User: My target is a NUDIX domain-containing protein from Streptomycetaceae: MYEHVSVGDAVRVVALDTAGRTVLVEDAFYLQGRRMLHVPGGGTEGQDPRRAALRELEEETGLVAGRLDPLGEIDPLPGTTRMRTHLMLATDLRPGRMRRDATEAGMTVQWRPLHDAVAAARAGDITEAGSVAALLLAALTTERCRP

The starting design is a 94-residue minibinder: SAQEAAARQLGMPLIQYQIVRLWMLDAARKAYEEGDLDAGMDVFRGRVNEWINAEMDELDPEEQEEYRQLGRNTVEFFRENIGDFIAEVEAAEQ

This is the structural model for those sequences.
């Protein structure tokens, strides 16, 4: 059934630390009926995508980024919805405000080496379209900028 | 785990502690390379102060004091454990 269930755009954020680790979130997705592993993100809720990316990152992980670079945009469901997903790389990470909400909501948050997150996407353990695209684009971008 | 225990001691989620831990390793490397514990402590204290000050602007005085105390506790934790972090840096250089 094709139905327009979202009127706003989404963001997906690859947060990358100086050790080459990224943050993954695991949470239940009602429509899929299973727990899914993905990068931080969610709906923009009418905000500028950069603001939404920083908001979602802090709400879900407790991290703040000092730098945010675009990775690209995708149309996850062309022909079904006009929604676009904005993909971003967040670096210069630091702890944000002390938040207990995400951990109490049953969401799990974990650091994973970026190459392992990419391998998980390749293996089908990460299947959310924005997350797969963002992880792959981040890997290509950071390989060119390796010190 | 030891990292989970450290995070609990400092009163922060593990995900946040793991960022702070990178700062500890960077500071320990400075101390190791210079043979000077104070060089490492100065680097770490500077980074923690930068972090805490970045969070300060919109907080009331009571919240500001809580953040200053978090910063002091974090620096004191590193002071008490800098030898362990230096040993980790030294082992990684083997």
């Amino acid at each position: 059934m094709y139905e327009h269930v979202s009127v706003g755009d989404a963001v997906r954020v690859v947060a990358l630390d100086t050790a080459g680790r990224t943050v993954l979130v695991e949470d239940a997705f009602y429509l899929q009926g299973r727990r899914m592993l993905h990068v931080p993100g969610g709906g923009t809720e009418g905000q500028d995508p950069r603001r939404a990316a920083l908001r979602e990152l802090e709400e879900e992980t407790g991290l703040v980024a000092g730098r945010l670079d675009p990775l690209g945009e995708i149309d996850p469901l062309p022909g079904t919805t006009r929604m676009r997903t904005h993909l971003m790389l967040a670096t210069d990470l630091r702890p944000g405000r002390m938040r207990r909400d995400a951990t109490e909501a049953g969401m799990t948050v974990q650091w994973r080496p970026l190459h392992d997150a990419v391998a998980a996407a390749r293996a089908g353990d990460i299947t959310e379209a924005g997350s797969v695209a963002a992880l792959l684009l981040a890997a290509l971008t950071t390989e060119r900028c390796r010190p | 785990s030891a990292q989970e225990a450290a995070a609990r001691q400092l009163g922060m989620p593990l995900i946040q502690y793991q960022i702070v831990r990178l700062w500890m390793l960077d500071a320990a490397r400075k101390a190791y390379e210079e043979g000077d514990l104070d060089a490492g402590m100065d680097v770490f204290r500077g980074r923690v102060n930068e972090w805490i000050n970045a969070e300060m602007d919109e907080l009331d005085p009571e919240e500001q004091e809580e953040y200053r105390q978090l910063g002091r506790n974090t620096v004191e934790f590193f002071r008490e454990n800098i030898g362990d972090f230096i040993a980790e840096v030294e082992a990684a250089e083997q």

How does it sit on the target?

Reply: These structures and outcomes all come from a prediction model, and real binding may differ. The binder's second helix lays Ile15, Gln18 and Ile19 against the target's Trp111, and Gln16, Val20 and Trp23 against its Pro95. From the third helix, Trp51 also meets Pro95, while Glu55 and Glu58 form salt bridges with the target's Arg94 and Arg97.

User: Quick question: does glutamine in place of Ile19, with proline in place of Glu58, make it bind better?

Reply: No, it is predicted to bind far worse. Ile19 lies against the target's Leu93 and Trp111, and the polar glutamine keeps only Leu93. Proline gives up the salt bridge to the target's Arg97 and may distort the third helix. Either change could be responsible.

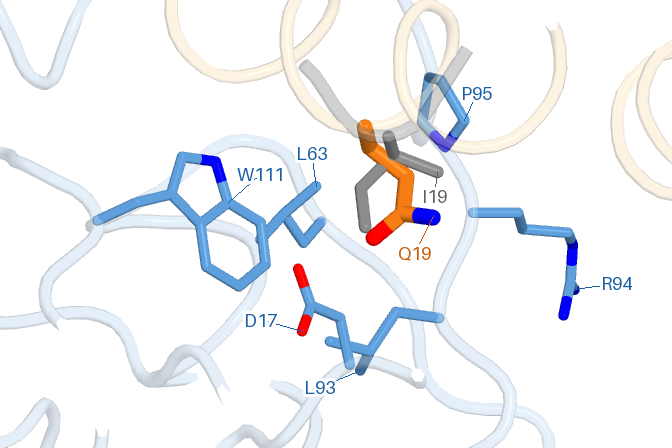
Glutamine (orange) in place of Ile19 (gray), with target residues in blue, including Leu93 and Trp111. Each close-up shows one of several predicted models, with close polar atoms joined by dashes; a bond that most other predictions lack is treated as absent in the text.

User: Does leucine in place of Ile15, with aspartate in place of Tyr67, make it a weaker binder?

Reply: Yes, much weaker in the prediction. Ile15 touches the target's Val23, Val109, Gln110 and Trp111 and hydrogen-bonds to Trp111 through its backbone. The binder shifts, leaving leucine against Thr61, Thr103 and Val109. Asp67, in the fourth helix, gains a salt bridge to the target's Arg97, which apparently cannot compensate.

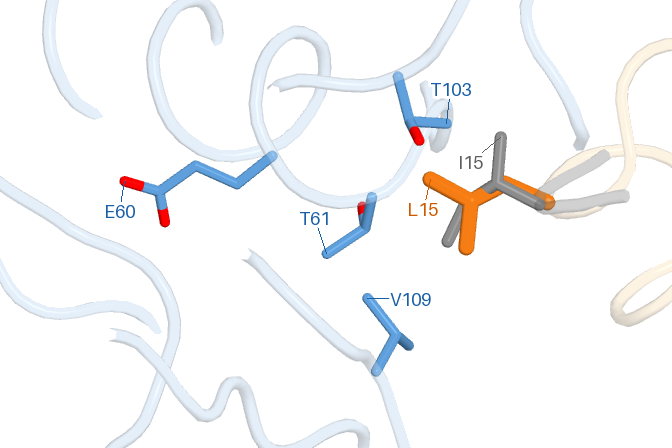
Leucine in place of Ile15 near the target's Thr61, Thr103 and Val109, with the old binder laid onto the new pose.

User: Describe how the variant with arginine in place of Tyr32 binds compared with the working design.

Reply: It is expected to bind about equally well. Position 32 is in the second helix, but neither side chain makes lasting contact with the target, which probably explains the tolerance. The starting sequence remains the working design.

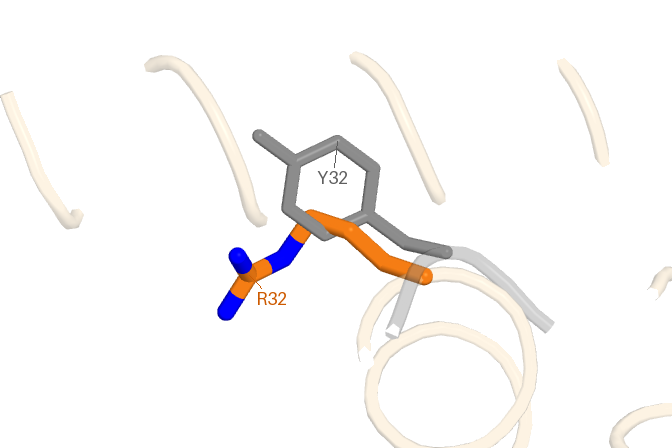
Arginine in place of Tyr32, with no target residue close enough to be drawn.

User: So if I introduce arginine in place of Pro13 and proline in place of Gln18, does binding go down?

Reply: Yes, predicted binding drops sharply, and the model cannot place the binder reliably. Pro13, in a loop, only grazes the target, while Gln18 meets its Arg21 and Trp111. Proline lacks a backbone amide hydrogen and could disturb the second helix, though the arginine may contribute too.

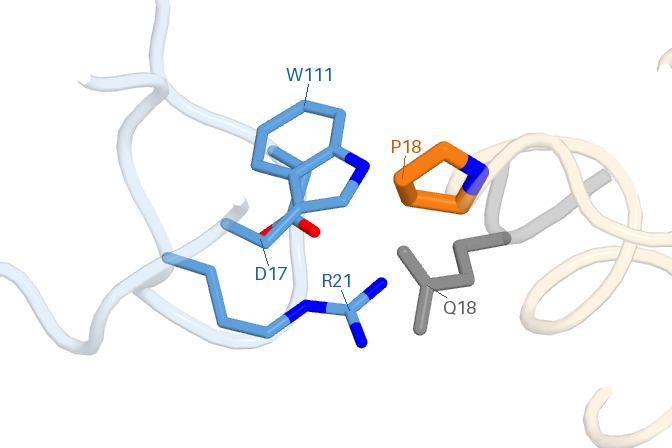
Proline in place of Gln18 near the target's Asp17, Arg21 and Trp111, with the variant laid onto the earlier pose.

User: Does lysine in place of Arg47 disrupt association with the target?

Reply: No, predicted association is essentially unaffected. Arg47, in the third helix, just brushes the target's Leu93. Lysine keeps the charge and loses only that marginal touch. The working design stays as it is.

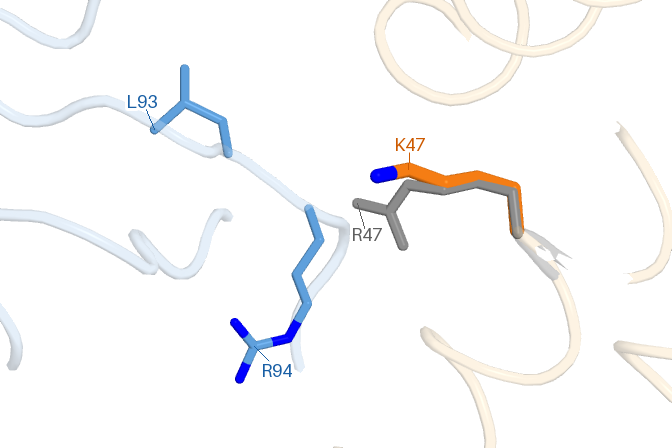
Lysine in place of Arg47 near the target's Leu93 and Arg94.

User: Does leucine in place of Gln16 improve binding?

Reply: No, it is modelled to bind worse. Gln16 hydrogen-bonds to the backbone of the target's Gly62 and Gly96. Leucine touches Gly62, Leu63, Pro95 and Met98, but that packing seemingly does not repay the lost bonds.

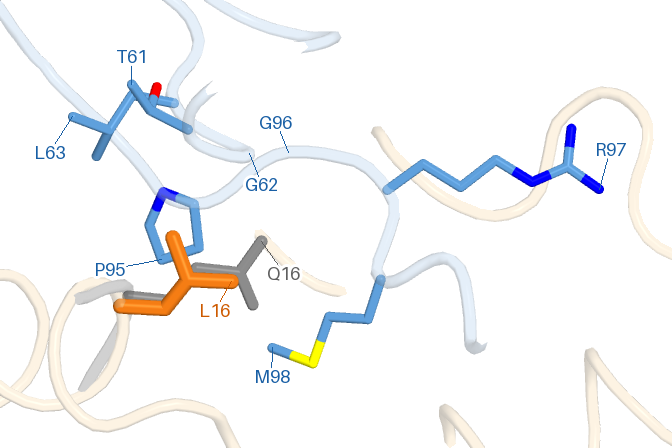
Leucine in place of Gln16 among the target's Gly62, Leu63, Pro95, Gly96 and Met98.

User: Is the binder weaker with leucine in place of both Gln16 and Val20?

Reply: Yes, the prediction is far weaker. Val20 rests on the target's Pro95, whereas the larger leucine hardly reaches it. The binder shifts, and Ile15 loses its hold on the target's Trp111. Since Leu16 alone costs less, Leu20 probably adds a poor fit of its own.

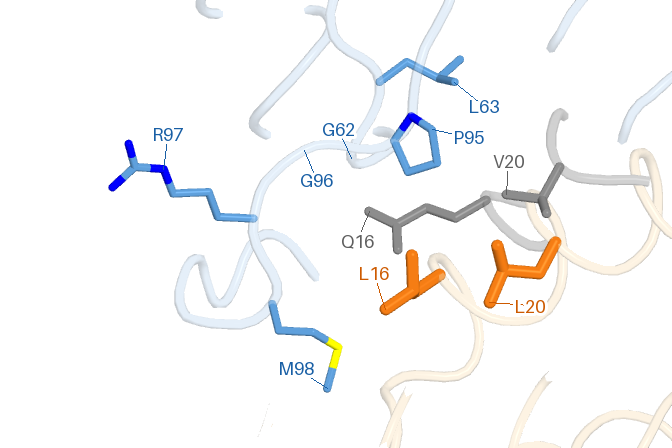
Leucine in place of Gln16 and Val20 near the target's Gly62, Pro95 and Met98.

User: How does phenylalanine in place of Gln16, with asparagine in place of Leu22, compare with the working design?

Reply: It is predicted to bind more tightly, and this pair becomes the working design. Phe16 gives up glutamine's hydrogen bonds but spreads across the target's Gly62, Leu63 and Pro95 through Met98, where a flat ring may suit the exposed backbone. Further along the helix, Asn22 replaces leucine's packing on the target's Asp17 and Ala19 with a hydrogen bond to Asp17. The credit cannot be divided from this variant.

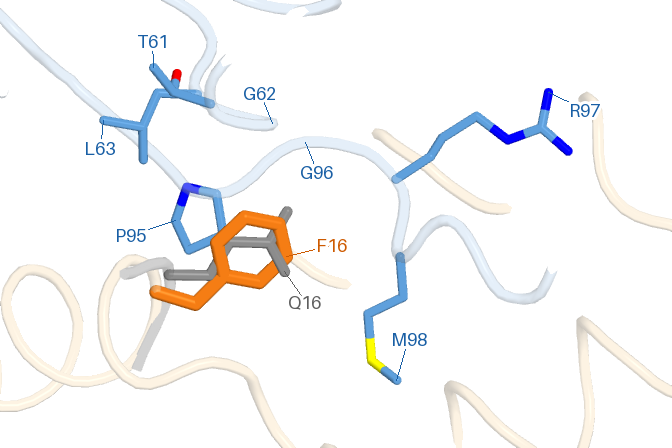
Phenylalanine in place of Gln16 beside the target's Gly62, Leu63 and Pro95 through Met98.

User: If I put lysine in place of Glu66, does binding fall?

Reply: No, it holds steady in the model. Glu66, in the fourth helix, forms a salt bridge with the target's Arg100, and lysine has no stable partner. That bridge seems to be worth little, perhaps because water competes for it. The change is not kept.

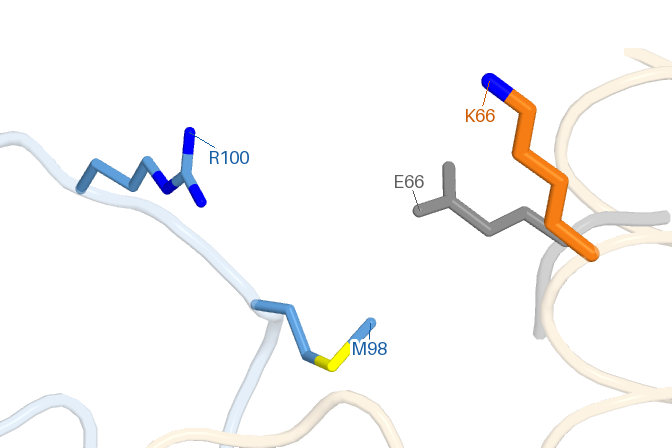
Lysine in place of Glu66 near the target's Met98 and Arg100.

User: Does arginine in place of Ile19 disrupt association?

Reply: Yes, predicted association is severely disrupted, with no dependable binding position. Ile19 now nestles among the target's Leu93, Pro95 and Trp111. A long, charged side chain is probably hard to bury in that hydrophobic patch.

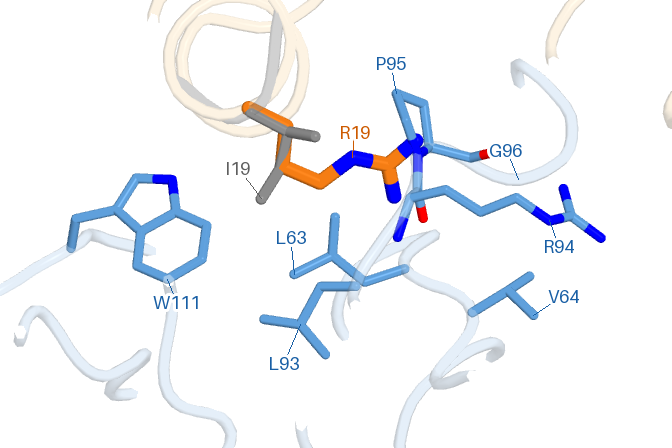
Arginine in place of Ile19 near the target's Leu93, Pro95 and Trp111, with the variant laid onto the earlier pose.

User: Does arginine in place of Trp51 make it bind better?

Reply: No, computed binding is far worse, and the binder's placement becomes uncertain. Trp51 both rests on the target's Pro95 and hydrogen-bonds to its backbone. Arginine can donate hydrogen bonds, but it lacks the broad ring and may be repelled by the target's Arg94 and Arg97.

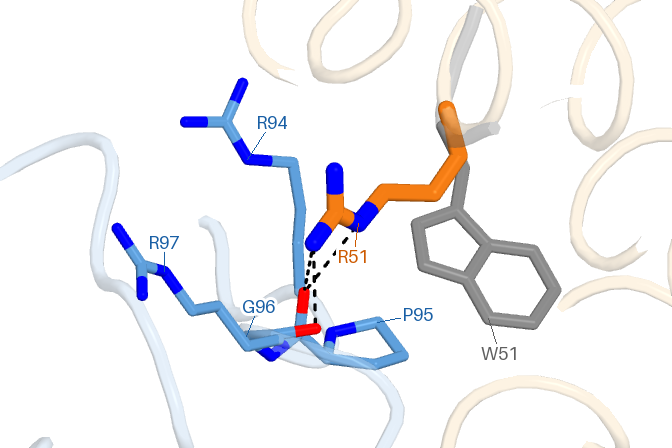
Arginine in place of Trp51 near the target's Arg94, Pro95, Gly96 and Arg97.

User: Does leucine in place of Phe16 weaken the binder?

Reply: Yes, it is expected to be much weaker, and no convincing arrangement emerges. Leucine is hydrophobic too, but probably cannot cover the target from Gly62 across to Met98 as the ring does. With Asn22 unchanged, this shows that the working design's predicted binding depends on Phe16.

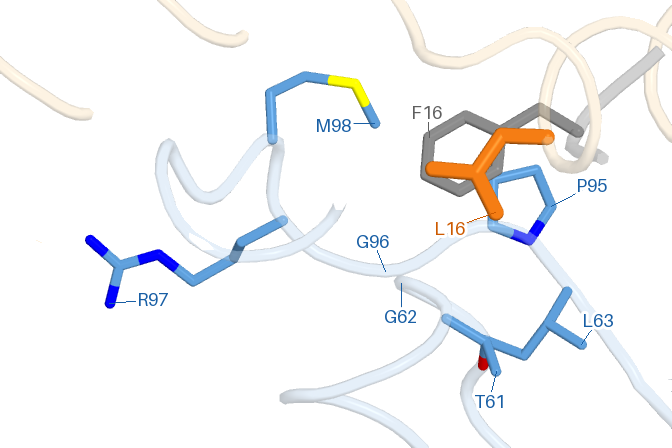
Leucine in place of Phe16 near the target's Gly62, Leu63 and Pro95 through Met98.

User: Describe how the variant with leucine in place of Ile15 and isoleucine in place of Tyr67 binds.

Reply: It binds more weakly than the working design in the prediction. Leu15 keeps the backbone bond to the target's Trp111 but trades Val23 for Thr61. Tyr67 now lies on the target's Met98 and hydrogen-bonds to its backbone, and isoleucine does neither. Both Leu15 variants also alter Tyr67, so neither position can be blamed alone.

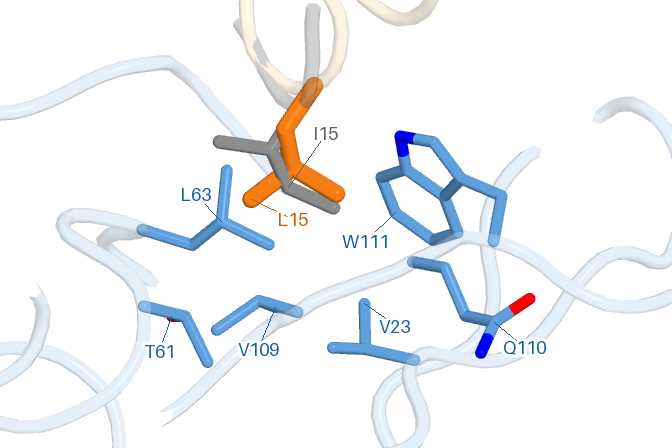
Leucine in place of Ile15 near the target's Val23, Thr61, Val109 and Trp111.

User: So with glycine in place of Asn22, does binding go down?

Reply: Yes, it is predicted to drop steeply. The hydrogen bond to the target's Asp17 disappears, and glycine offers no contact in return. Its flexibility may also loosen the second helix, so the loss need not reflect that bond alone.

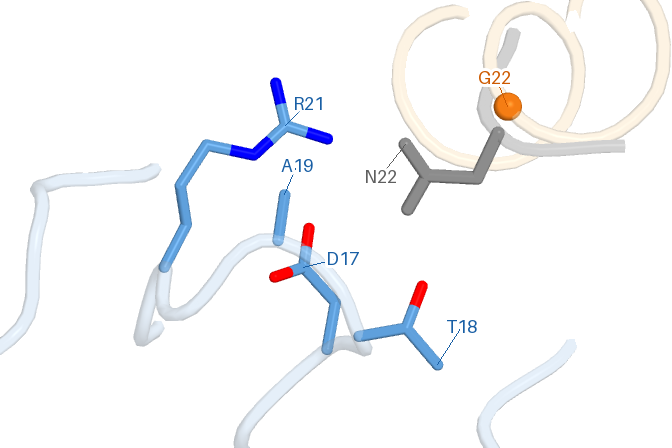
Glycine in place of Asn22 near the target's Asp17, Ala19 and Arg21.

User: Does phenylalanine in place of Pro13, with methionine in place of Trp23, disrupt association?

Reply: Yes, modelled association suffers badly, and the binder has no reliable placement. Pro13 now touches the target's Met98, and Trp23 covers its Arg94 and Pro95. Flexible methionine may be a poor substitute for that ring, or the loop may need proline's rigidity.

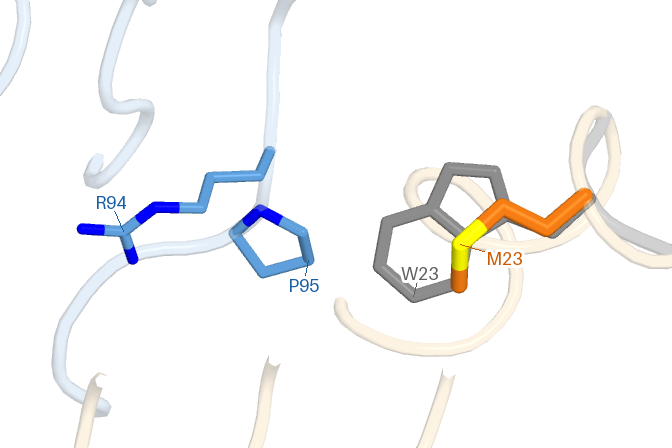
Methionine in place of Trp23 near the target's Arg94 and Pro95, with the variant laid onto the earlier pose.

User: Quick question: does leucine in place of Glu55 make it bind better?

Reply: Yes, predicted binding goes up, and Leu55 joins the working design. Glu55 has a salt bridge to the target's Arg94 and a hydrogen bond to its Arg97 backbone, but it also sits near the target's negatively charged Glu58. Leucine keeps only the packing on Gly96. Removing the repulsion, and the cost of shielding a charge from water, plausibly outweighs the lost bonds.

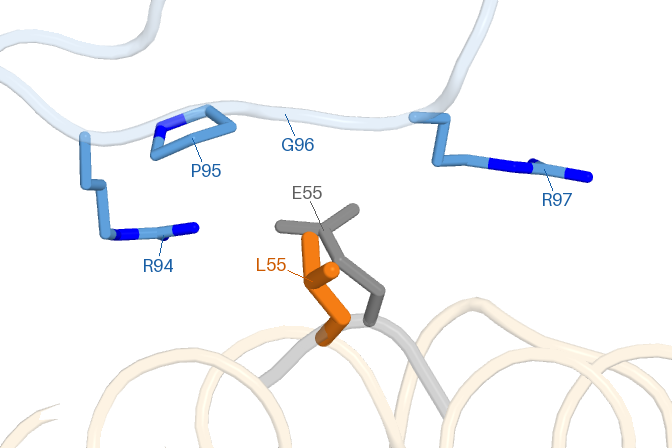
Leucine in place of Glu55 near the target's Arg94, Gly96 and Arg97.

User: Does tyrosine in place of both Pro13 and Phe16 make it a weaker binder?

Reply: Yes, far weaker in the model. Tyr13 still touches the target's Met98. Tyr16 gains hydrogen bonds to the backbone of the target's Gly62, Gly96 and Arg97 but stops packing on Leu63. The contacts do not readily explain so large a loss, and either tyrosine could cause it.

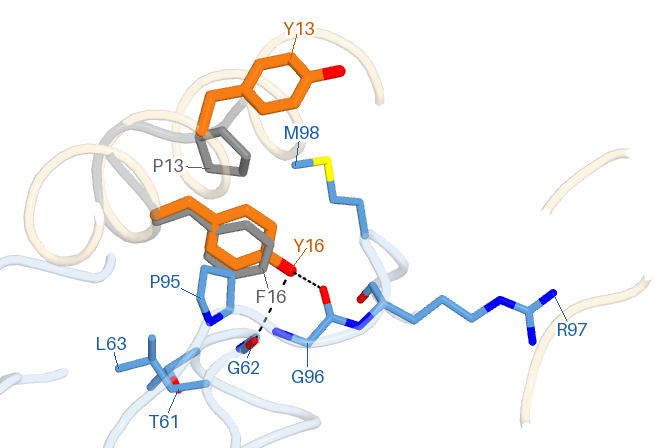
Tyrosine in place of Phe16 and Pro13 near the target's Gly62, Gly96, Arg97 and Met98.

User: How does serine in place of Met12, with glutamate in place of Leu59, compare with the working design?

Reply: It is expected to bind much more weakly. Both positions lie in loops. Ser12, like methionine, only skims the target's Met98. Glu59 swaps leucine's packing on the target's Arg97 for a salt bridge, while the binder's Glu63 loses its own bridge to that arginine and Tyr67 loses its bond to Met98. The new bridge may merely displace an existing one, though serine's part is unresolved.

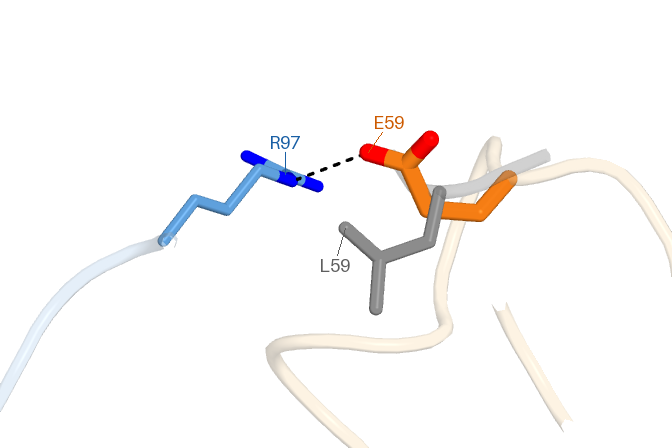
Glutamate in place of Leu59 beside the target's Arg97.

User: Which design is best overall, and what does this target want?

Reply: The best carries Phe16, Asn22 and Leu55, and it is predicted to bind far better than the start, with a confidently modelled interface: SAQEAAARQLGMPLIFYQIVRNWMLDAARKAYEEGDLDAGMDVFRGRVNEWINALMDELDPEEQEEYRQLGRNTVEFFRENIGDFIAEVEAAEQ

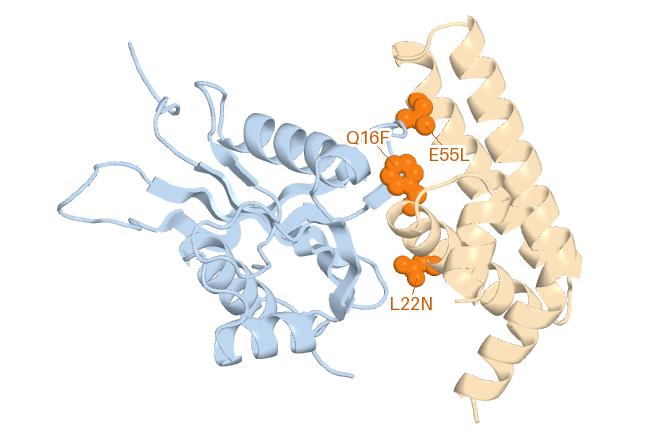
The final complex, with the target pale blue, the binder pale orange and the side chains that differ from the start as orange spheres.

The predictions favor a hydrophobic core around the target's Pro95 and Trp111: phenylalanine at binder position 16, isoleucine at 19 and tryptophan at 51. Beside it, they favor asparagine at 22, hydrogen-bonding to the target's Asp17 and Arg21, and uncharged leucine at 55. Pro13, Ile15, Gln18, Trp23, Leu59 and Tyr67 also line the interface and look worth keeping, though they change only in paired variants. Positions 32, 47 and 66 tolerate the substitutions tried.

The predictions argue against arginine at 19 or 51, leucine at 16, glycine at 22 and, less certainly, a larger residue at 20 or proline in the contacting helices. An added salt bridge or hydrogen bond is no guarantee of better predicted binding, especially where it displaces close packing.